The target is a winged helix DNA-binding protein from Longibaculum muris, possibly a single domain of it. Its site combines helices, a strand and nearby loops.

Target sequence: MTENKTLSNLSSVFDSATRIQIMASLTVSPLTYAQLKKICQVTDGKLFRHIDKLIEEGFIEFEKERNDDIKYKRHTIYQLTETGRDTFQQFMKLLMESMI

Starting antibody Fv: VH: EVQLQESGPSLVKPSQTLSLTCSVTGDSKSSRRLSWIRKFPGNKLEYMGYIGPSGNTYYHPSLKSRISITRDTSKNQHYLQLSSVTTEDTATYYCANYGFSYWGEGTLVTVSA VL: DIVLTQSPATLSVTPGDSVSLSCRASQSVLDALHWYQQKSHESPRLLIKYADERASGIPSRFSGSGSGTDFTLSINSVETEDFGMYFCQQRYDDYRTFGGGTKLEIK

Modelled complex:
């Protein structure tokens, strides 16, 4: 534990339930934009902004769905980075410690 | 403070490969991920592509057969290669972070016989 | 492919005027539309994210609006340092297309 590590100090991305939900869902598997939208139940505008903030912070990354057929040009797959996975696990640990 | 700096030859002959380097300081995130953009004469901007934290790349489809974006994270450097250039590839080339909130100064590359 | 059409191509104004720059997308980009300023001999500068969110350090005289296909950048009381090129960009798809730009120049 670093000194003064608390939930509020870990990262500002955890100020949003939607971003927590995105990261939690991505611990299980990589997900498409459409899958994240269904899970988070937010508008496209809000979802794009949340995803962009997570990418900017370095916690998630994207890649193009591998498909020589370009019928679905906007099929982007998201996954946690190593940093994102580690930081989310630390967040979960701090949250569990608050439960006692 | 984040600094991005493009470097490479300012003159390239047609049919050759254009090769540029972007050096990153002050941002550990940009050592692994970066975008390339170019500006043509006449003020037209074109997004060229991106390399992500895991090394996955995305290229603008119009460039996909000619472009390569790579990196050396130990040197905090990214590399752009554009093959089979023509005079239509004459432009100022920029590197930028993911959010485009930090840009390099740009480097003019002229493609001329 | 998504095409962004900016209008007018050139806008001549006197400092202190308020202006609006238009960006129209050929199909919906939701609110994934960003605005950049580029002055002579400088790199582009991010002004507005996601149609209406001002980037860090951008003066409040800059504001954005719109969604879907029609977007506006507004500059309330243009200052002398505001003259230059303005570009919109969509980040809805992988093409991340820029518009052709609007030149804001002194009258």
């Amino acid at each position: 534990m670093t000194e003064n590590k608390t939930l509020s100090n870990l990262s500002s991305v955890f100020d949003s339930a939607t971003r927590i939900q995105i990261m939690a869902s991505l611990t299980v598997s990589p997900l498409t934009y459409a899958q994240l939208k269904k899970i988070c139940q937010v508008t496209d505008g809000k979802l794009f902004r949340h995803i962009d903030k997570l990418i900017e912070e370095g916690f998630i990354e994207f890649e193009k769905e591998r498909n020589d057929d370009i019928k679905y040009k906007r099929h982007t797959i998201y996954q946690l980075t190593e940093t994102g996975r580690d930081t989310f696990q630390q967040f979960m640990k701090l949250l569990m410690e608050s439960m006692i | 403070e984040v600094q991005l700096q493009e470097s490479g030859p300012s003159l390239v002959k047609p049919s050759q490969t254009l090769s540029l380097t972007c050096s990153v300081t002050g941002d550990s995130k940009s050592s692994r991920r970066l975008s390339w953009i170019r500006k043509f004469p006449g003020n037209k901007l074109e997004y060229m592509g991106y390399i992500g934290p895991s090394g996955n790349t995305y290229y603008h489809p119009s460039l996909k057969s000619r472009i390569s974006i790579t990196r050396d994270t130990s040197k905090n450097q990214h590399y752009l290669q554009l093959s089979s250039v023509t005079t239509e590839d004459t432009a100022t080339y920029y590197c930028a972070n993911y959010g485009f909130s930090y840009w390099g100064e740009g480097t003019l590359v002229t493609v001329s016989a | 492919d998504i095409v962004l059409t900016q209008s007018p191509a050139t806008l001549s104004v006197t400092p202190g005027d308020s202006v609006s720059l238009s960006c129209r997308a050929s199909q919906s980009v939701l609110d994934a539309l960003h605005w950049y300023q580029q002055k002579s001999h400088e790199s582009p500068r991010l002004l507005i994210k996601y149609a209406d969110e001002r980037a860090s350090g951008i003066p409040s005289r800059f504001s954005g609006s719109g969604s879907g296909t029609d977007f506006t950048l507004s500059i309330n009381s243009v200052e002398t340092e505001d003259f230059g090129m303005y570009f919109c960009q969509q980040r809805y798809d992988d093409y991340r297309t820029f518009g052709g730009g609007t030149k804001l120049e002194i009258k």

Numbering is sequential along each chain. Binder residues are marked heavy or light, and all others are the target's. The starting design, our first reference, covers the helical stretch from D44 to E57 and the strand from E61 to K64. Every structure and outcome here is computed, and no binding has been measured.

What does E to D at light position 53 do, where the CDR-L2 glutamate grazes R49?

Prediction: The replacement is neutral, and the reference stays. Aspartate keeps the charge and the faint contact, so its shorter reach probably matters little.

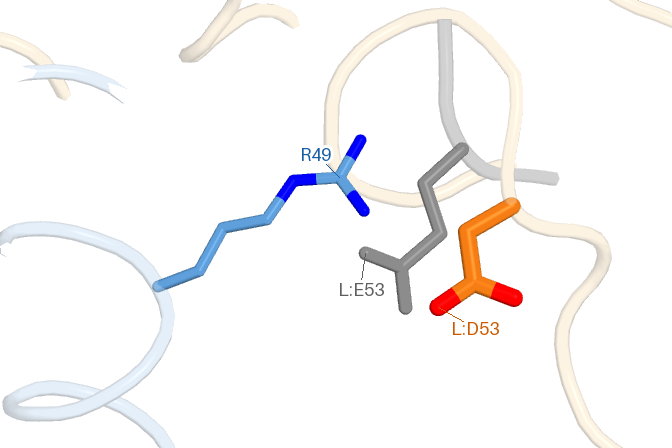
Light E to D at position 53 near R49, with the old side chain gray, the new one orange and target residues blue. Throughout, dashed lines are the polar contacts of just the one model drawn; some don't hold up in repeat predictions, and the text doesn't count them.

What about Y to E at heavy position 98, in CDR-H3, where tyrosine hydrogen-bonds to D52 and lies against D52, I55 and E56?

Prediction: This is computed to be strongly unfavorable and is dropped. No reliable pose emerges. Glutamate probably fails by removing the ring and putting negative charge between two target acids.

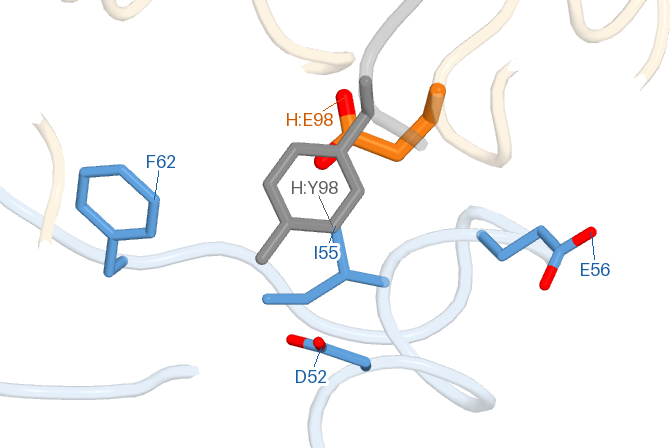
Heavy Y to E at position 98, with D52, I55, E56 and F62.

How does P to I at heavy position 53 fare, given that this CDR-H2 proline rests on E61 and T81?

Prediction: It is predicted to be neutral, so proline stays. Isoleucine only brushes G58, E61 and T81, but another nonpolar side chain seems acceptable here.

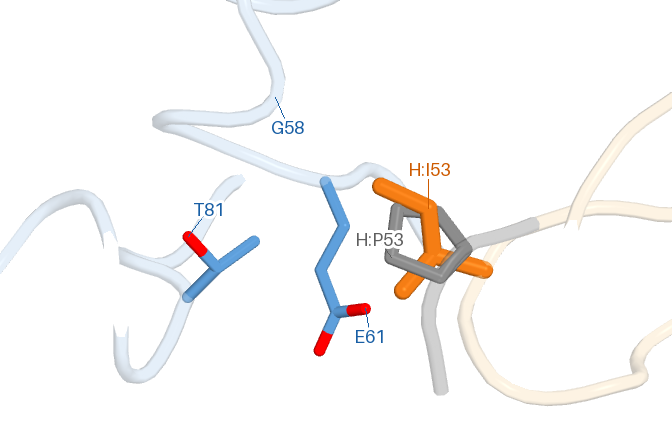
Heavy P to I at position 53, with G58, E61 and T81.

What follows from R to Y at heavy position 33, where the CDR-H1 arginine leans on E56 and hydrogen-bonds to the backbone of I55 and E56?

Prediction: The calculation favors it, and it becomes the reference. Tyrosine settles against I55 and F62 and hydrogen-bonds to the F62 backbone. A ring with a polar tip likely suits this hydrophobic patch better than a charged group does.

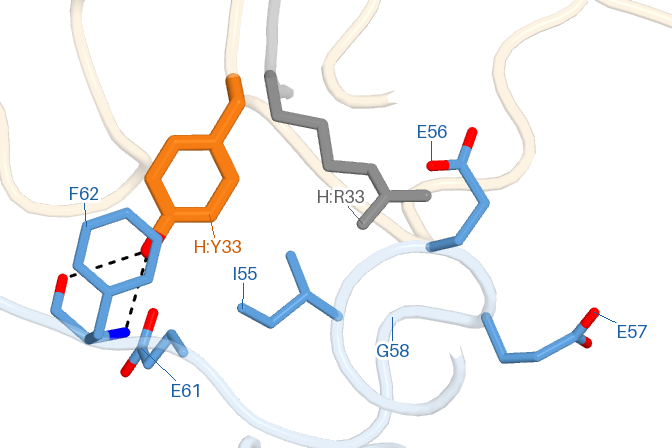
Heavy R to Y at position 33, with I55, E56, E61 and F62.

What if one step combines S to E at heavy position 31 with light L to E at position 30, A to Q at position 32 and Y to L at position 95? The serine has no consistent contact, the leucine meets D44, the alanine grazes F48, and the tyrosine rests on K71.

Prediction: The set is predicted to be beneficial and is carried forward whole. Light Q32 lies against F48, heavy P61 gains I70, and the light R91 backbone hydrogen-bonds to K73. Heavy E31 has no stable partner, light L95 just reaches K71, and light E30 sits near the like-charged D44. Better coverage of F48 may help, but no single replacement can be credited.

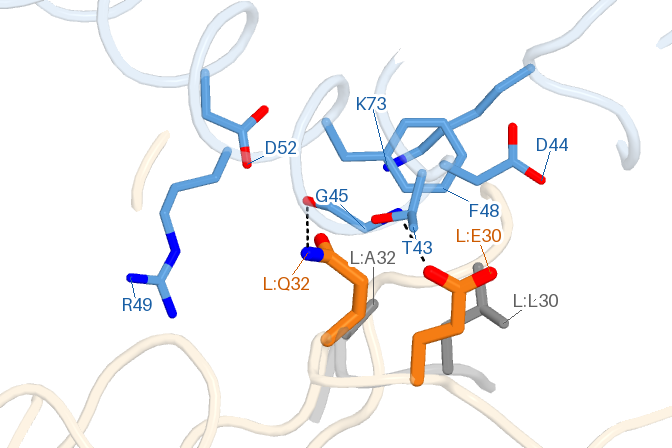
Light L to E at position 30 and A to Q at position 32, with D44, F48 and R49.

What comes of K to P at heavy position 29 with light E to D at position 30, Y to I at position 50 and D to G at position 93? The lysine now lacks a regular contact, the glutamate is near D44, the tyrosine contacts R49 and hydrogen-bonds to it and D52, and the aspartate meets K71.

Prediction: The combination is strongly disfavored and is discarded. The pose shifts. Light I50 still touches R49 without hydrogen bonding, light D30 remains near D44, light G93 skims K64, and heavy P29 finds no partner. Heavy Y98 loses its bond to D52, and contacts with I70 go. New bonds to E56 apparently cannot compensate, though the cause is not isolated.

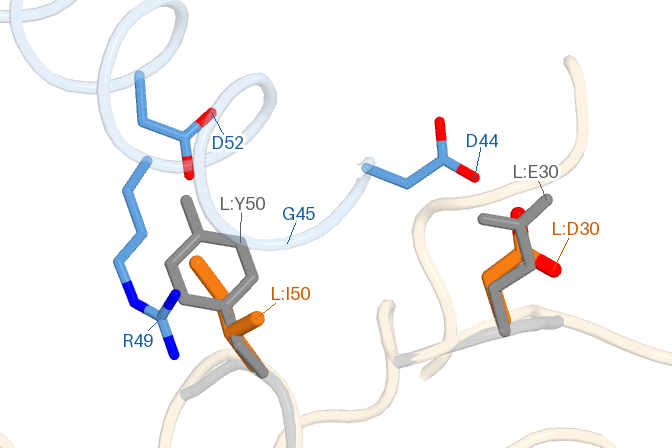
Light Y to I at position 50 and E to D at position 30, superposed on the new pose, with D44, R49 and D52.

What does E to Q at light position 53 do, now that the glutamate forms a salt bridge with R49?

Prediction: The result is neutral, leaving the reference unchanged. Glutamine makes only faint contact with R49, while heavy N97 and G99 gain hydrogen bonds to E56. The bridge appears dispensable.

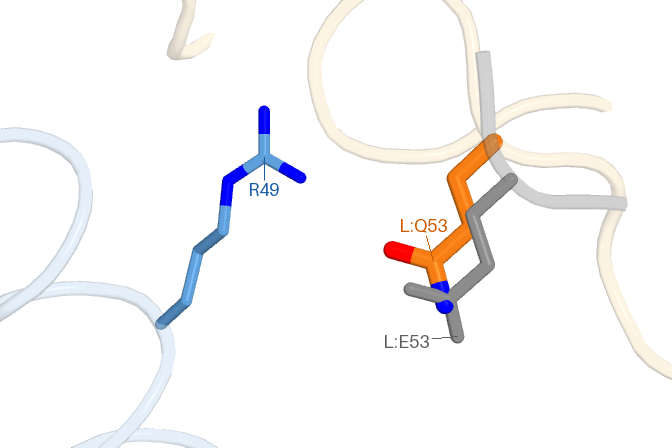
Light E to Q at position 53, with R49.

How does G to Y at heavy position 99 fare alongside light Y to H at position 50, Y to D at position 92 and D to A at position 93? The glycine grazes E56, light Y50 bonds to R49 and D52, light Y92 skims K73 and R74, and the aspartate meets K71.

Prediction: This step is predicted to be highly deleterious and is not kept. The complex has no dependable pose. Crowding in CDR-H3 or the loss of light-chain tyrosines could be responsible.

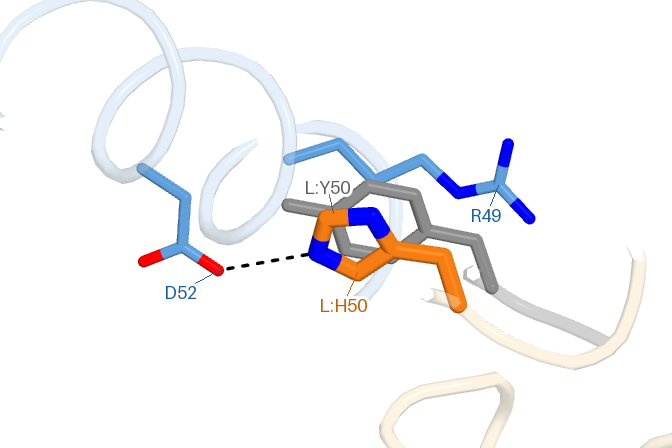
Light Y to H at position 50, with R49 and D52.

What about D to E at light position 94, where the CDR-L3 aspartate forms a salt bridge with K64 and touches I70?

Prediction: It is computed to be neutral, so aspartate remains. Glutamate keeps the bridge and adds contact and a backbone hydrogen bond with K71, while heavy Y98 slips off E56. Either acid seems to suit these lysines.

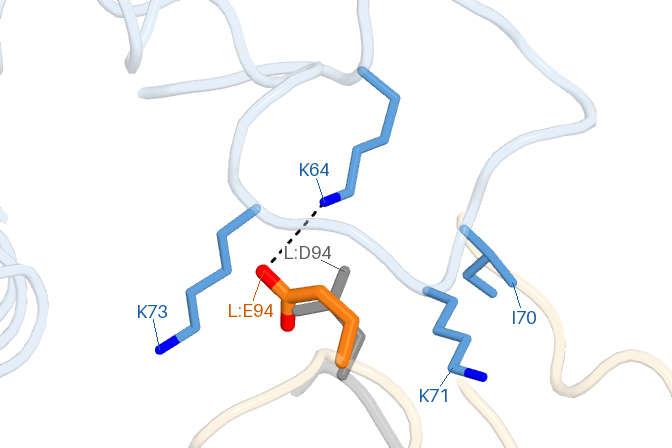
Light D to E at position 94, with K64, I70 and K71.

What happens with Y to L at heavy position 58, whose CDR-H2 ring rests on I70?

Prediction: The calculation finds little difference, and the reference stands. Leucine also meets I70, suggesting that a nonpolar surface is enough.

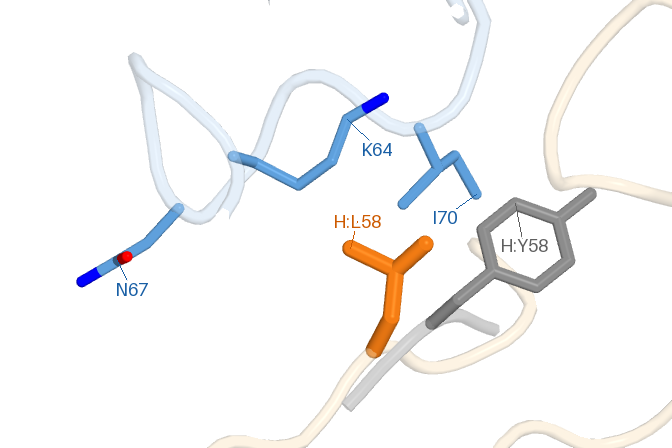
Heavy Y to L at position 58, with K64, N67 and I70.

What does R to K at heavy position 32 do, where the CDR-H1 arginine forms a salt bridge with E61 and contacts T81?

Prediction: This is predicted to be neutral and is not adopted. Lysine instead hydrogen-bonds to the E56 backbone and lies along E57 and G58, perhaps an even trade on this acidic surface.

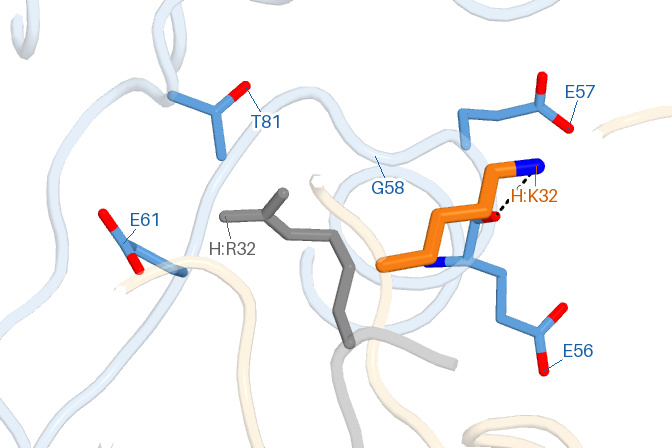
Heavy R to K at position 32, with E56, E57, G58, E61 and T81.

What follows from heavy K to P at position 29, Y to K at position 33 and Y to T at position 50, plus E to R at light position 30? The lysine has no lasting contact, heavy Y33 covers I55, E61 and F62, heavy Y50 touches F62, and the glutamate neighbors D44.

Prediction: The set is computed to be very unfavorable and is dropped. No trustworthy pose is found. Stripping the rings from around F62 is a plausible cause, but the replacements cannot be separated.

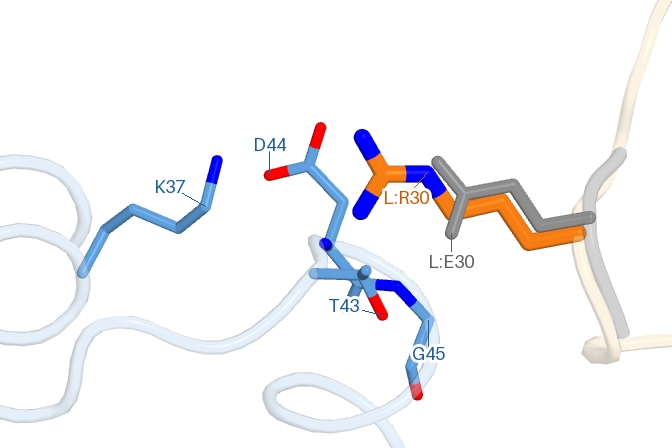
Light E to R at position 30, superposed on the reference pose, with K37, T43, D44 and G45.

How does P to S at heavy position 53 fare, with proline now resting on E61?

Prediction: It is disfavored, and proline stays. Serine hydrogen-bonds to E61, but since isoleucine is tolerated, nonpolar bulk probably matters more here than that bond.

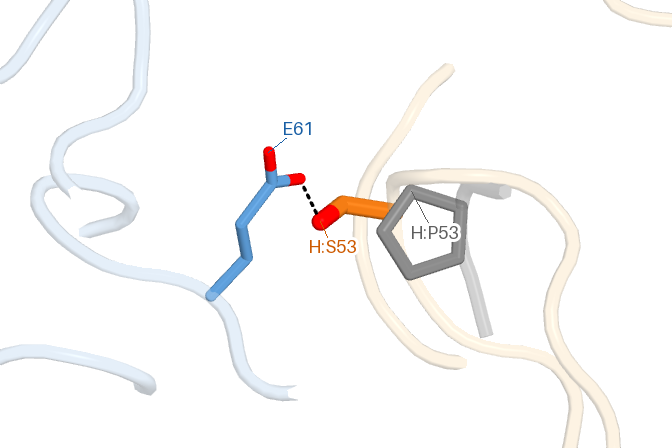
Heavy P to S at position 53, with E61.

What about G to R at heavy position 99, where the CDR-H3 glycine grazes E56?

Prediction: The replacement is predicted to be strongly deleterious and is discarded. Arginine forms a salt bridge with E56, while heavy Y98 loses its contact there. The contacts alone do not explain so large a drop, but the loop may need glycine's small size or flexibility.

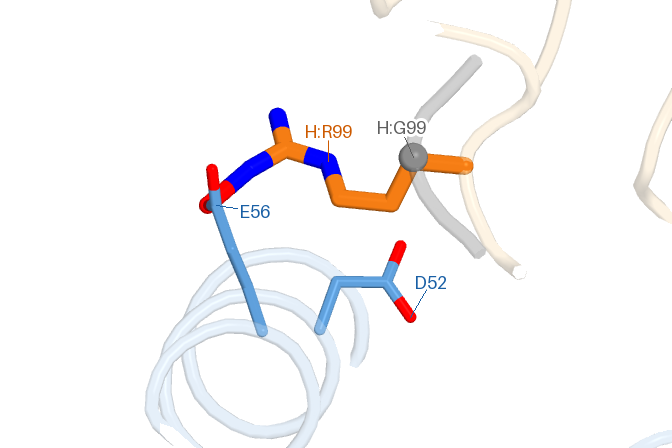
Heavy G to R at position 99, with D52 and E56.

What does E to L at light position 30 do, where the CDR-L1 glutamate sits close to D44?

Prediction: It is computed to be favorable and becomes the reference. The restored leucine lies against D44 and light L95 meets K71, although some contacts with I70 and a backbone bond to R49 are lost. Relief of charge repulsion is the likely reason, suggesting that the earlier combined step gained despite this glutamate.

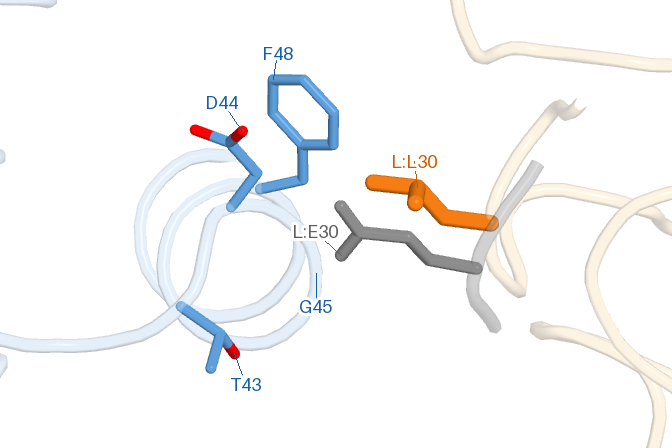
Light E to L at position 30, with T43, D44, G45 and F48.

What happens with Y to D at light position 50, where the CDR-L2 tyrosine lies against R49 and hydrogen-bonds to D52?

Prediction: The calculation disfavors it, so tyrosine stays. Aspartate still contacts R49 and bonds to it through the backbone, but it probably repels D52, which tyrosine could bond to.

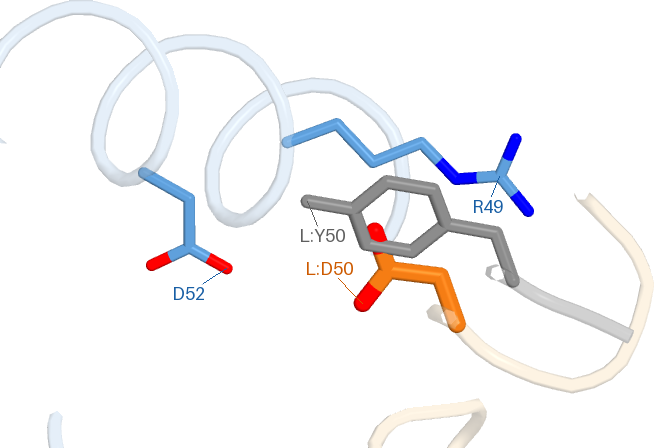
Light Y to D at position 50, with R49 and D52.

The best design overall is the reference with light L30 restored. It is predicted to be far better than the start, with a confidently modelled interface. It carries heavy E31 and Y33 and light Q32 and L95. In this model, heavy E31 also reaches T81, E82 and T83, hydrogen-bonding to the latter two despite the like charge of E82.

Final sequence: VH: EVQLQESGPSLVKPSQTLSLTCSVTGDSKSERYLSWIRKFPGNKLEYMGYIGPSGNTYYHPSLKSRISITRDTSKNQHYLQLSSVTTEDTATYYCANYGFSYWGEGTLVTVSA VL: DIVLTQSPATLSVTPGDSVSLSCRASQSVLDQLHWYQQKSHESPRLLIKYADERASGIPSRFSGSGSGTDFTLSINSVETEDFGMYFCQQRYDDLRTFGGGTKLEIK

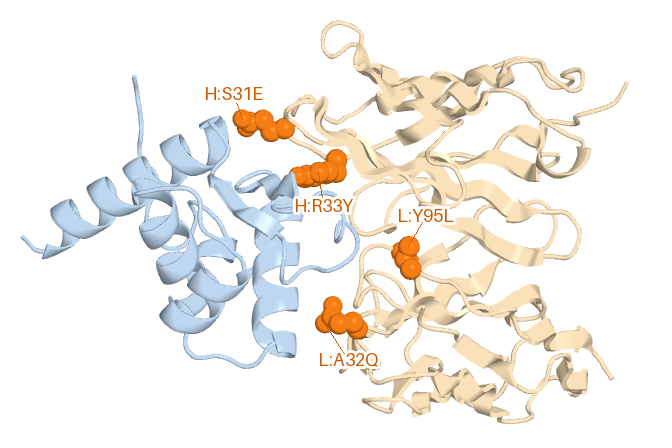
The whole final complex, with the target pale blue, the binder pale orange and side chains that differ from the start as orange spheres.

For this target, the predictions favor tyrosines that both pack and hydrogen-bond: heavy Y33 at I55 and F62, heavy Y98 at D52, I55 and E56, and light Y50 at R49 and D52. They also favor glycine at heavy 99, a nonpolar residue at heavy 53 and leucine at light 30. Heavy Y50 on F62, light Q32 and Y92 on F48, and light D31 paired with R49 complete the modelled core, though none is tested alone. There is latitude at light 53, for either acid at light 94, for either arginine or lysine at heavy 32, and for leucine at heavy 58. The predictions argue against acids beside D44 or D52, bulk at heavy 99, and giving up the central rings.